Mutating a minibinder against an actinomycete ferrochelatase

The target was a ferrochelatase from Actinomycetes, a member of the enzyme family that inserts iron into porphyrins during heme synthesis.

Target sequence, possibly one domain of the protein: MSVPLVLAAHGTTDPAGRAVAVEVAQRAGERLGVEARVGFVDVCGPELAGVLGEFVDAEDAPVVVPFFLAAGYHVRHDVPAAVHEAAPSARVTPWLGEAPEVLDALAGRIAEVEREPEAVVLAAAGSSDVDARSEVEAVATALGSRLDVPVAAAFLTGPGATPAEAVADLRSRRRRHVVLAAHLLAPGVFLRRLTGTAEDLDAAVTDAIGSHEAIVSLVERRYREVG

The 92-residue starting minibinder: HEEEEEEEEEEEEKEEFNEELEEKYTKELKKMVKEEYEDMKDSGGSIEEFKNDAKELVYTQFWNAGISDKKKAEKVYKKIVSEVFEEAEEAQ

The predicted pose of the binder on its target:
Amino acid sequence: MSVPLVLAAHGTTDPAGRAVAVEVAQRAGERLGVEARVGFVDVCGPELAGVLGEFVDAEDAPVVVPFFLAAGYHVRHDVPAAVHEAAPSARVTPWLGEAPEVLDALAGRIAEVEREPEAVVLAAAGSSDVDARSEVEAVATALGSRLDVPVAAAFLTGPGATPAEAVADLRSRRRRHVVLAAHLLAPGVFLRRLTGTAEDLDAAVTDAIGSHEAIVSLVERRYREVG
Amino acid sequence: HEEEEEEEEEEEEKEEFNEELEEKYTKELKKMVKEEYEDMKDSGGSIEEFKNDAKELVYTQFWNAGISDKKKAEKVYKKIVSEVFEEAEEAQ
């Protein structure tokens, strides 16, 4: 008997972005030896509720891993509630969050564009949710300890410093060679906007985390921790 | 009927709450969508790609702002895109 894995992701209009979630699910499922599916909460299909509805038997109910880097209200409350409504026996793991594998992926993406940054701006999509923003700041702090350079959180939308403001602040402190690190799982319009900002500022910019090996390993670990 | 009335009251309260959060982001969202439109025009890009990007920006911002009403997000997306097209036509 194998308990299926389901990644719960927000959704995106970008096919490359949808492919990230599918690839991570497939690779994690292969390593776990289980069926792996992706369900999207918004924007695109297949819808999470529909995917979960295929597993109504309690003994075969899936383990759901929220495929989110940070958790605001929806990830903390609405995703688990929707899962339990659609599949009452399903187990919902923690999201990706501040896990060491996220730091490994970010450090790897930074190393691809700069071997010795003087500082890093960790740029997230943004959120009005203070807990979600605080989580990004905690990741930035931990990444700074890992890399032994200043790392500042910044947000493409909403409250908090913008990436441009964070770069300006670091440069005013004589950190000239600043890398913009994308706190994004997938390519899409947010990554393109961050890239444009980097070009305007003459700063290096990373790719999205994507289907990095560390993220696949984290999904495996989330699954095994409830199994 | 009592369950139906309670569900309608909860939906109205949620919609009012979402509208307050939506207003906080509407000006920022429209500015971002205008920027995507100008980029599309400058690069010779497609209207369909622009609309997809605008949708992504609006829906992601609503999700991140705690607004789960998909119908509201669609309404705001359509309004912003329509206003951006209208403003571009007036500038010509």
């Amino acid at each position: 008997m194998s308990v299926p894995l389901v990644l719960a992701a927000h959704g995106t209009t970008d096919p490359a972005g949808r492919a990230v979630a599918v690839e991570v699910a497939q690779r994690a499922g292969e390593r776990l030896g289980v069926e792996a599916r992706v369900g999207f909460v918004d924007v695109c299909g297949p819808e999470l509720a529909g995917v979960l509805g295929e597993f109504v038997d309690a003994e075969d109910a899936p383990v759901v891993v929220p495929f989110f880097l940070a958790a605001g209200y929806h990830v903390r409350h609405d995703v688990p509630a929707a899962v339990h409504e659609a599949a009452p026996s399903a187990r919902v793991t923690p999201w990706l969050g501040e896990a060491p594998e996220v730091l490994d992926a970010l450090a790897g993406r930074i190393a691809e564009v700069e071997r010795e940054p003087e500082a890093v701006v960790l740029a997230a999509a943004g959120s009005s949710d203070v807990d979600a923003r605080s989580e990004v700041e905690a990741v930035a702090t931990a990444l700074g300890s890992r890399l032994d350079v200043p790392v500042a959180a910044a947000f493409l939308t909403g409250p908090g410093a913008t990436p441009a403001e964070a770069v300006a602040d670091l440069r005013s402190r004589r950190r000239r060679h600043v890398v913009l690190a994308a706190h994004l799982l997938a390519p899409g319009v947010f990554l393109r906007r961050l890239t444009g900002t980097a070009e305007d500022l003459d700063a290096a910019v990373t790719d999205a985390i994507g289907s990095h090996e560390a993220i696949v390993s984290l999904v495996e670990r989330r699954y095994r921790e409830v199994g | 009927h009592e369950e139906e009335e309670e569900e309608e009251e909860e939906e109205e309260e949620k919609e009012e709450f979402n509208e307050e959060l939506e207003e906080k982001y509407t000006k920022e969202l429209k500015k971002m969508v205008k920027e995507e439109y100008e980029d599309m025009k400058d690069s010779g890009g497609s209207i369909e790609e622009f609309k997809n990007d605008a949708k992504e920006l609006v829906y992601t911002q609503f999700w991140n702002a705690g607004i789960s009403d998909k119908k509201k997000a669609e309404k705001v997306y359509k309004k912003i895109v329509s206003e951006v097209f209208e403003e571009a036509e007036e500038a010509q």

The site on the target spanned loops (His10, Thr12 to Asp14, Val41 to Val43, Phe68, Ala125 to Ser128, Leu156 to Pro159) and helices (His74, Val75, Asp78, Val79, Val189, Phe190, Arg192, Arg193). The binder met it mainly with its first two helices. All structures and binding effects here were computed, and none was tested by experiment. Each candidate mutated the baseline, the best binder so far, and was compared with it.

1. E56Y/F62W changed the binder's second helix. Glu56 had hydrogen-bonded to target Thr12 and the Thr13 backbone and rested against Val189, while Phe62 only grazed target His74. The pair came out far behind in the prediction and was dropped. No reliable complex emerged, so crowding by the larger side chains was only a guess, and neither could be blamed alone.

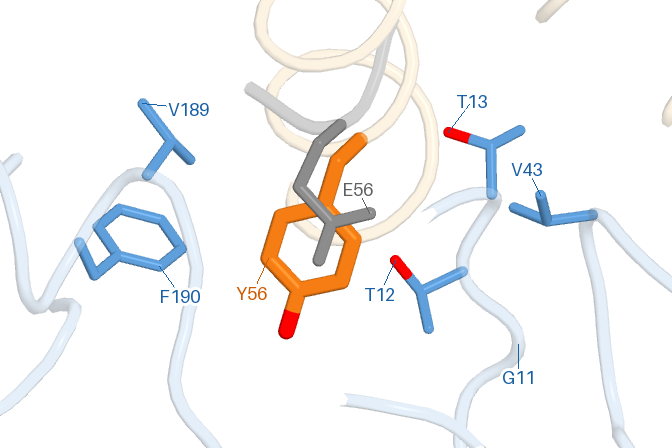
E56Y beside target Thr12, Thr13 and Val189, with the old side chain gray, the new one orange and target residues blue. Throughout, dashed lines are the polar contacts of just the one model drawn; the text counts only contacts that most of the models share.

2. L57F/W63Y altered Leu57, which lay against target Val189 and Phe190, and Trp63, which nestled among target His10, Val41, Phe68, His74 and Val79. The candidate ranked far lower. Phe57 additionally reached target Arg193, Tyr63 traded Val79 for Val75, and binder Glu36 and Lys55 lost packing contacts. Either ring may have fitted poorly enough to shift the binder.

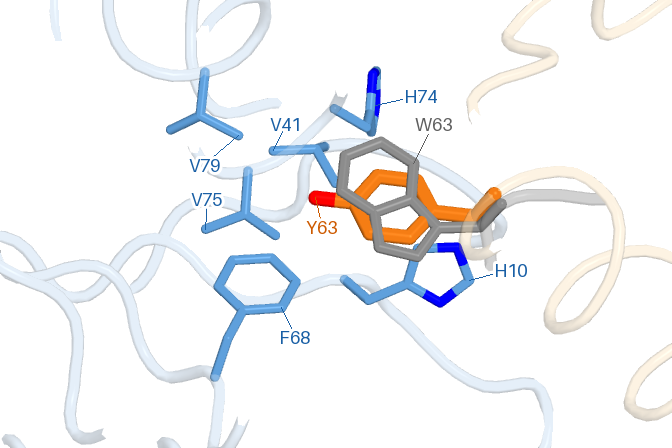
W63Y among target His10, Val41, Phe68, His74, Val75 and Val79.

3. W63R put a flexible, charged side chain in place of the tryptophan in that largely nonpolar pocket. Predicted binding was weaker. Arg63 formed salt bridges with target Asp42 and Asp78, but of the original packing it retained only His74. The new charge pairs apparently could not repay the loss of a broad, buried ring.

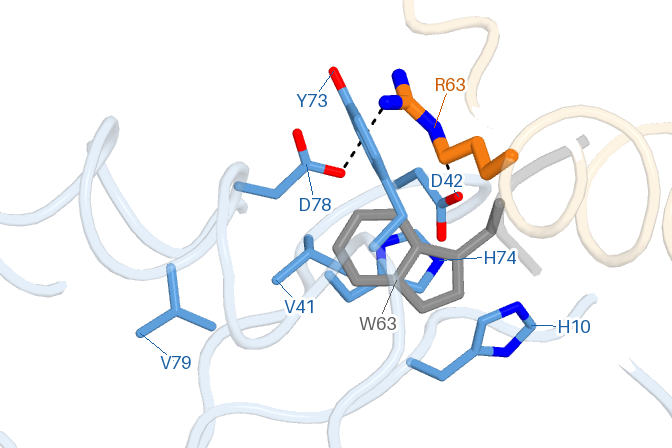
W63R with target His10, Val41, Asp42, His74, Asp78 and Val79.

4. D53I replaced a second-helix aspartate that touched target Val189 and formed a salt bridge with Arg192. The calculation disfavored it. Ile53 still met Val189 but could not pair with the arginine, and binder Glu36 and Lys55 again lost packing. The charge probably mattered more here than extra hydrophobic surface.

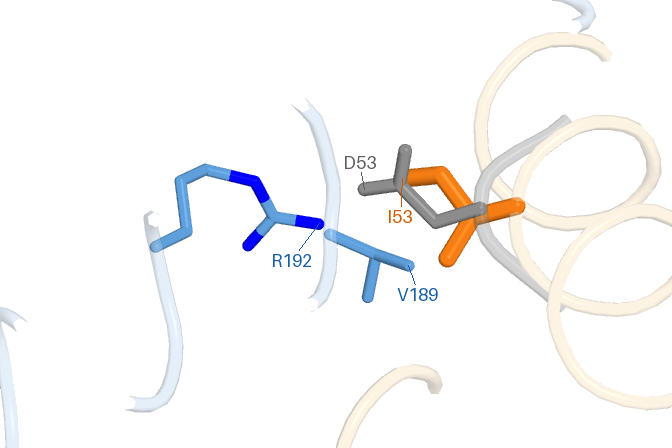
D53I next to target Val189 and Arg192.

5. D53Y/W63T changed both the partner of target Arg192 and the tryptophan beside target Phe68 and Val79. This candidate ranked far lower, and the model could not place it with confidence. Tyrosine lacks the negative charge and threonine is too small to fill a tryptophan's space, so both mutations could have contributed.

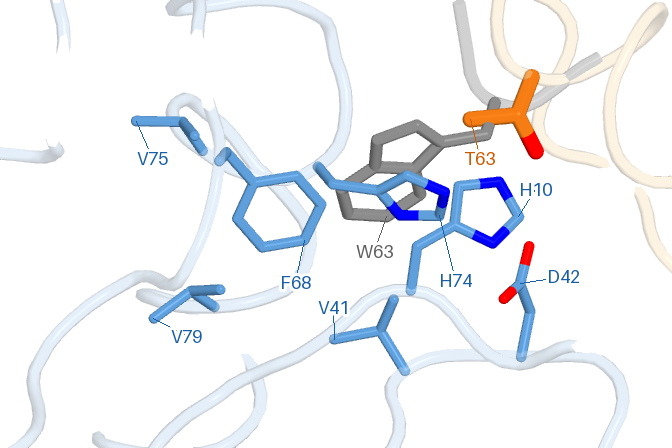
W63T with target His10, Val41, Phe68, His74 and Val79.

6. L57Q substituted a polar amide for the leucine lying on target Val189 and Phe190. It was predicted to weaken binding greatly. No dependable binding arrangement was found, but the likely cost was placing a group that needs hydrogen bonds against nonpolar side chains that offer none.

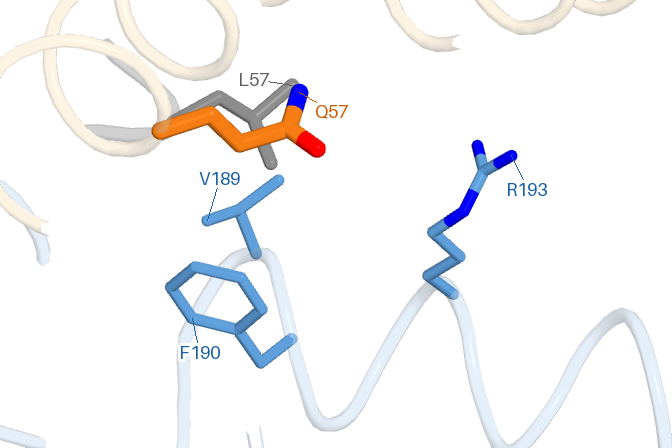
L57Q near target Val189, Phe190 and Arg193.

7. S68A/K70A trimmed two side chains. Ser68, in a binder loop, had brushed target His74 and Asp78, and Lys70, in the third helix, had hydrogen-bonded to the target's Val41 backbone and leaned on Asp42. The ranking was essentially unchanged, and the baseline stayed. Ala68 kept its light contacts while Ala70 merely skimmed Asp42, suggesting that the lysine's hydrogen bond was worth little.

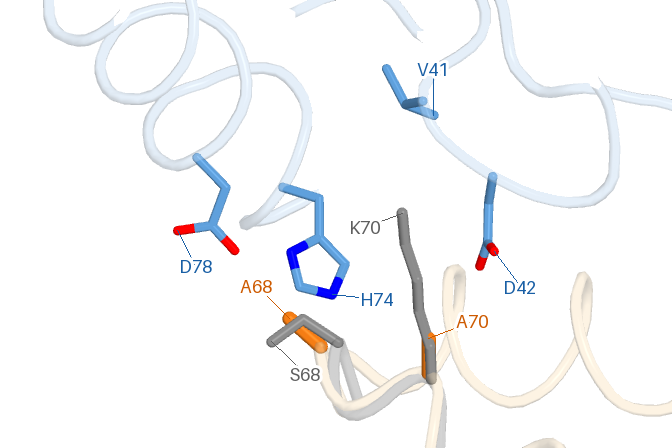
S68A and K70A with target Val41, Asp42, His74 and Asp78.

8. E15N removed a charge from the first helix, where Glu15 had no lasting contact with the target. The candidate came out level in the prediction and was not kept. Asn15 also stayed clear of the target, which probably explained the indifference.

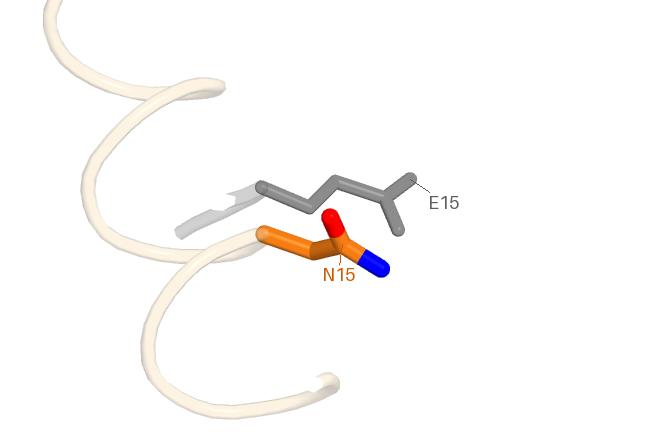
E15N, with no target residue close enough to draw.

9. Y25N shortened a first-helix tyrosine that pressed on target Ser128 and hydrogen-bonded to its backbone. Predicted binding was about the same, so the baseline stood. Asn25 made no persistent contact, a reminder that a hydrogen bond visible in a model may contribute little.

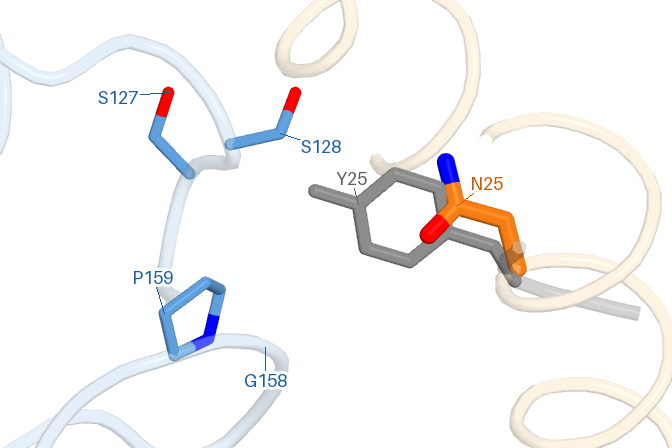
Y25N beside target Ser127, Ser128, Gly158 and Pro159.

10. E56H/Y59W introduced histidine for the glutamate bonded to target Thr12 and Thr13, and tryptophan for the tyrosine resting on target Asp42 and Val43. The calculation strongly disfavored the pair and gave no trustworthy complex. As in candidate 1, a ring at position 56 may have suited the threonine loop poorly, although a second mutation clouded both cases.

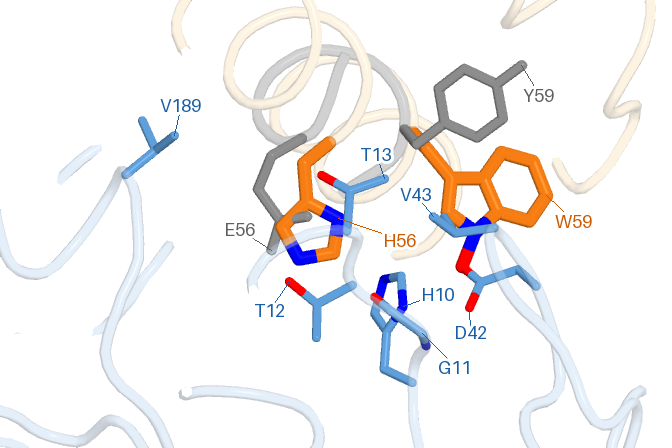
E56H and Y59W with target Thr12, Thr13, Asp42, Val43 and Val189.

11. E28S/L57I changed Glu28, which lay on target Thr157 and hydrogen-bonded to the Gly158 backbone, and Leu57, on target Val189 and Phe190. The candidate ranked lower. Ser28 kept the hydrogen bond but lost the packing, and Ile57 lost Phe190. Elsewhere, binder Met32 reached Phe190 and binder Asp39 paired with target Arg193, while contacts to target Thr13 thinned. Isoleucine's earlier branching may have fitted less well, but the serine could equally have been responsible.

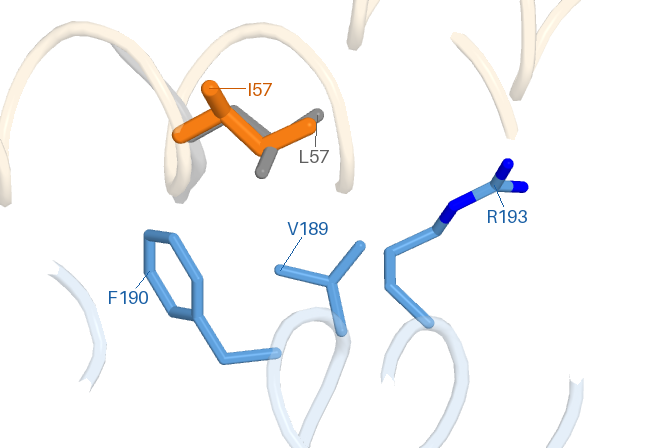
L57I near target Val189, Phe190 and Arg193.

12. E56D took one methylene from the glutamate that bonded to target Thr12 and the Thr13 backbone and touched Val189. It came out ahead in the prediction and became the baseline. Asp56 gave up Val189 but kept those bonds, adding a hydrogen bond to the Thr13 side chain and packing against both threonines. The shorter, less flexible side chain probably held its carboxylate at a better distance from this loop.

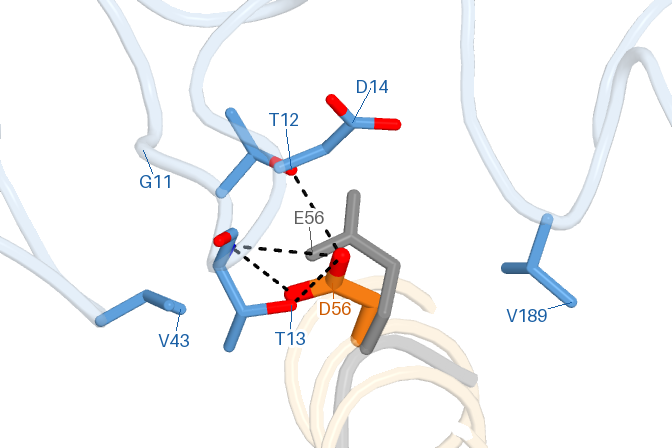
E56D with target Thr12, Thr13, Asp14 and Val189.

13. E11L placed a hydrophobic residue in the first helix, where Glu11 had no regular target partner. The ranking hardly moved, and the mutation was left behind. Leu11 only grazed target Tyr73, presumably too lightly to matter. Binder Tyr25 gained contact with target Gly158, while binder Gln61 lost contact with target Phe190.

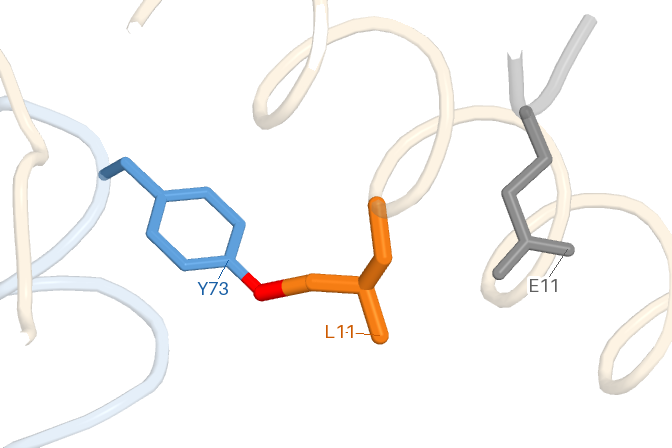
E11L near target Tyr73, with the old binder laid onto the new pose.

14. E10K/E15N reversed one charge and removed another at first-helix positions that did not engage the target. The calculation showed no real preference, and the baseline was retained. Neither new residue found a partner, suggesting that charge on this stretch mattered little.

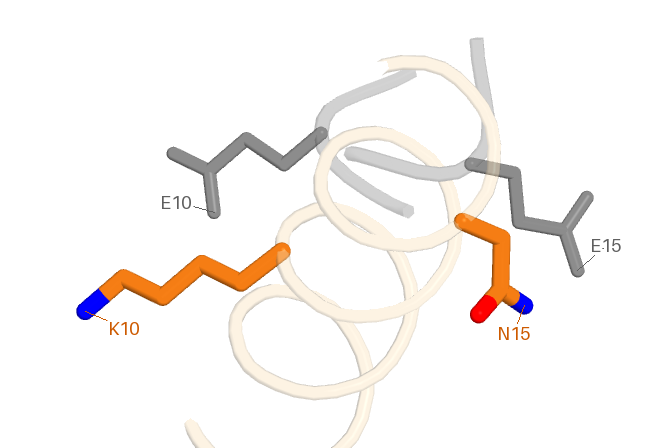
E10K and E15N, with the old binder laid onto the new pose and no target residue close enough to draw.

15. D53Y, now on its own, replaced the aspartate that touched target Val189 and paired with Arg192. Predicted binding was much weaker. Tyr53 retained Val189 but not the salt bridge. Binder Glu36 also lost its bridge to target Arg193, and binder Lys55 left target Thr13. Both isoleucine and tyrosine had removed the charge, and tyrosine's bulk may have done further harm by disturbing its neighbors.

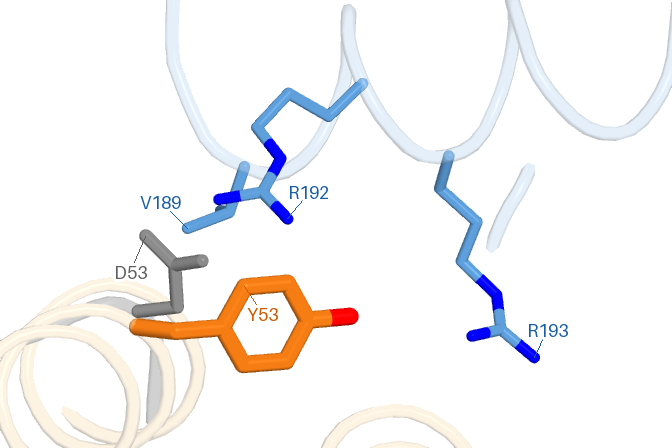
D53Y with target Val189, Arg192 and Arg193.

16. E15N/Q61T changed the noncontacting Glu15 together with Gln61, a second-helix residue that hydrogen-bonded to target Thr157 and packed against it and Phe190. The pair was predicted to strengthen binding, and both mutations entered the baseline. Asn15 remained free and Thr61 touched its neighbors only lightly, but binder Ala65 gained a backbone hydrogen bond to target Ser128, and binder Tyr25 reached target Gly158. Since E15N had been neutral earlier, Q61T was the likelier cause, though it was never tried alone. A smaller residue may have let the helix settle closer.

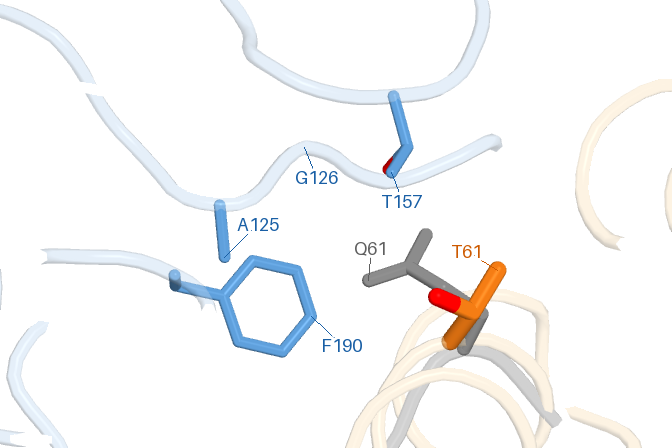
Q61T with target Ala125, Gly126, Thr157 and Phe190.

17. K55L/W63R replaced the second-helix lysine resting on target Thr13 and the tryptophan in the pocket by target Phe68. The candidate came out behind in the prediction. Leu55 kept Thr13. Arg63 hydrogen-bonded to target His10 and paired with Asp42, but lost Val41, Phe68 and Val79, while binder Leu21 and Tyr25 lost contacts around target Ser128. As in candidate 3, polar bonds seemed a poor substitute for filling the pocket.

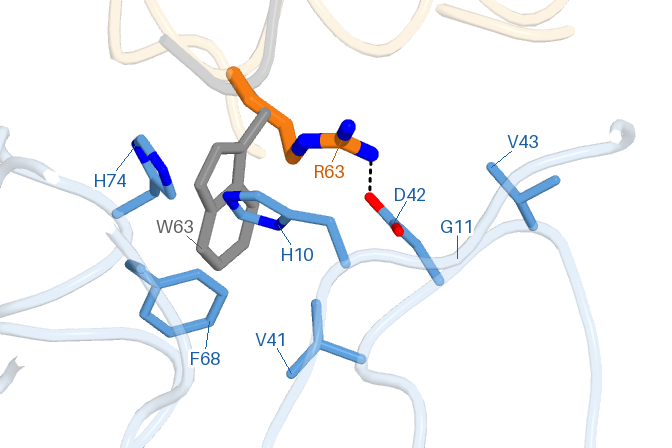
W63R with target His10, Val41, Asp42, Phe68 and His74.

18. K55L alone changed the lysine that lay against target Thr13. It ranked about level with the baseline and was not adopted. Leu55 touched Thr13 and also target Val43, while binder Ser68 lost a backbone hydrogen bond to target His74. This neutral result pointed to W63R as the source of the previous candidate's decline.

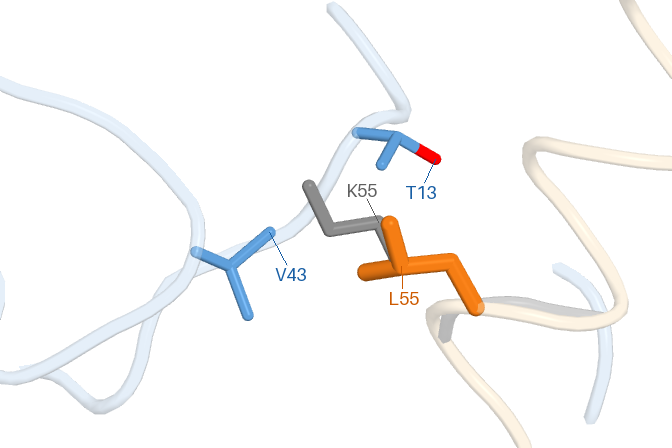
K55L beside target Thr13 and Val43.

The best design was candidate 16, carrying E15N/E56D/Q61T. It ranked far higher than the starting binder, and its interface was predicted with confidence.

Final sequence: HEEEEEEEEEEEEKNEFNEELEEKYTKELKKMVKEEYEDMKDSGGSIEEFKNDAKDLVYTTFWNAGISDKKKAEKVYKKIVSEVFEEAEEAQ

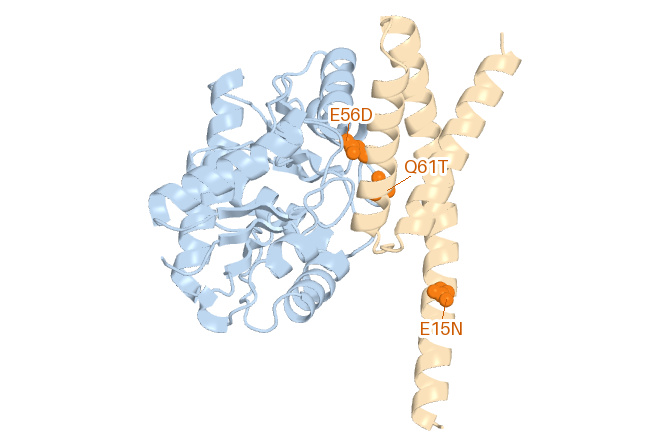
The final complex, with the target pale blue, the binder pale orange and side chains that differ from the start as orange spheres.

The predictions favored a binder anchored by its second helix. That meant tryptophan at position 63 for the target pocket of His10, Val41, Phe68, His74 and Val79, and leucine at 57 against target Val189 and Phe190. They also favored aspartate at 53 to pair with target Arg192, a short acid at 56 to bond with target Thr12 and Thr13, and probably a small residue such as threonine at 61. Binder positions 10, 11, 15, 25, 55, 68 and 70 tolerated the substitutions tried. The calculation disfavored arginine at 63, a polar amide at 57 and bulkier uncharged residues at 53. Rings at 56 were also suspect, although they appeared only alongside other mutations.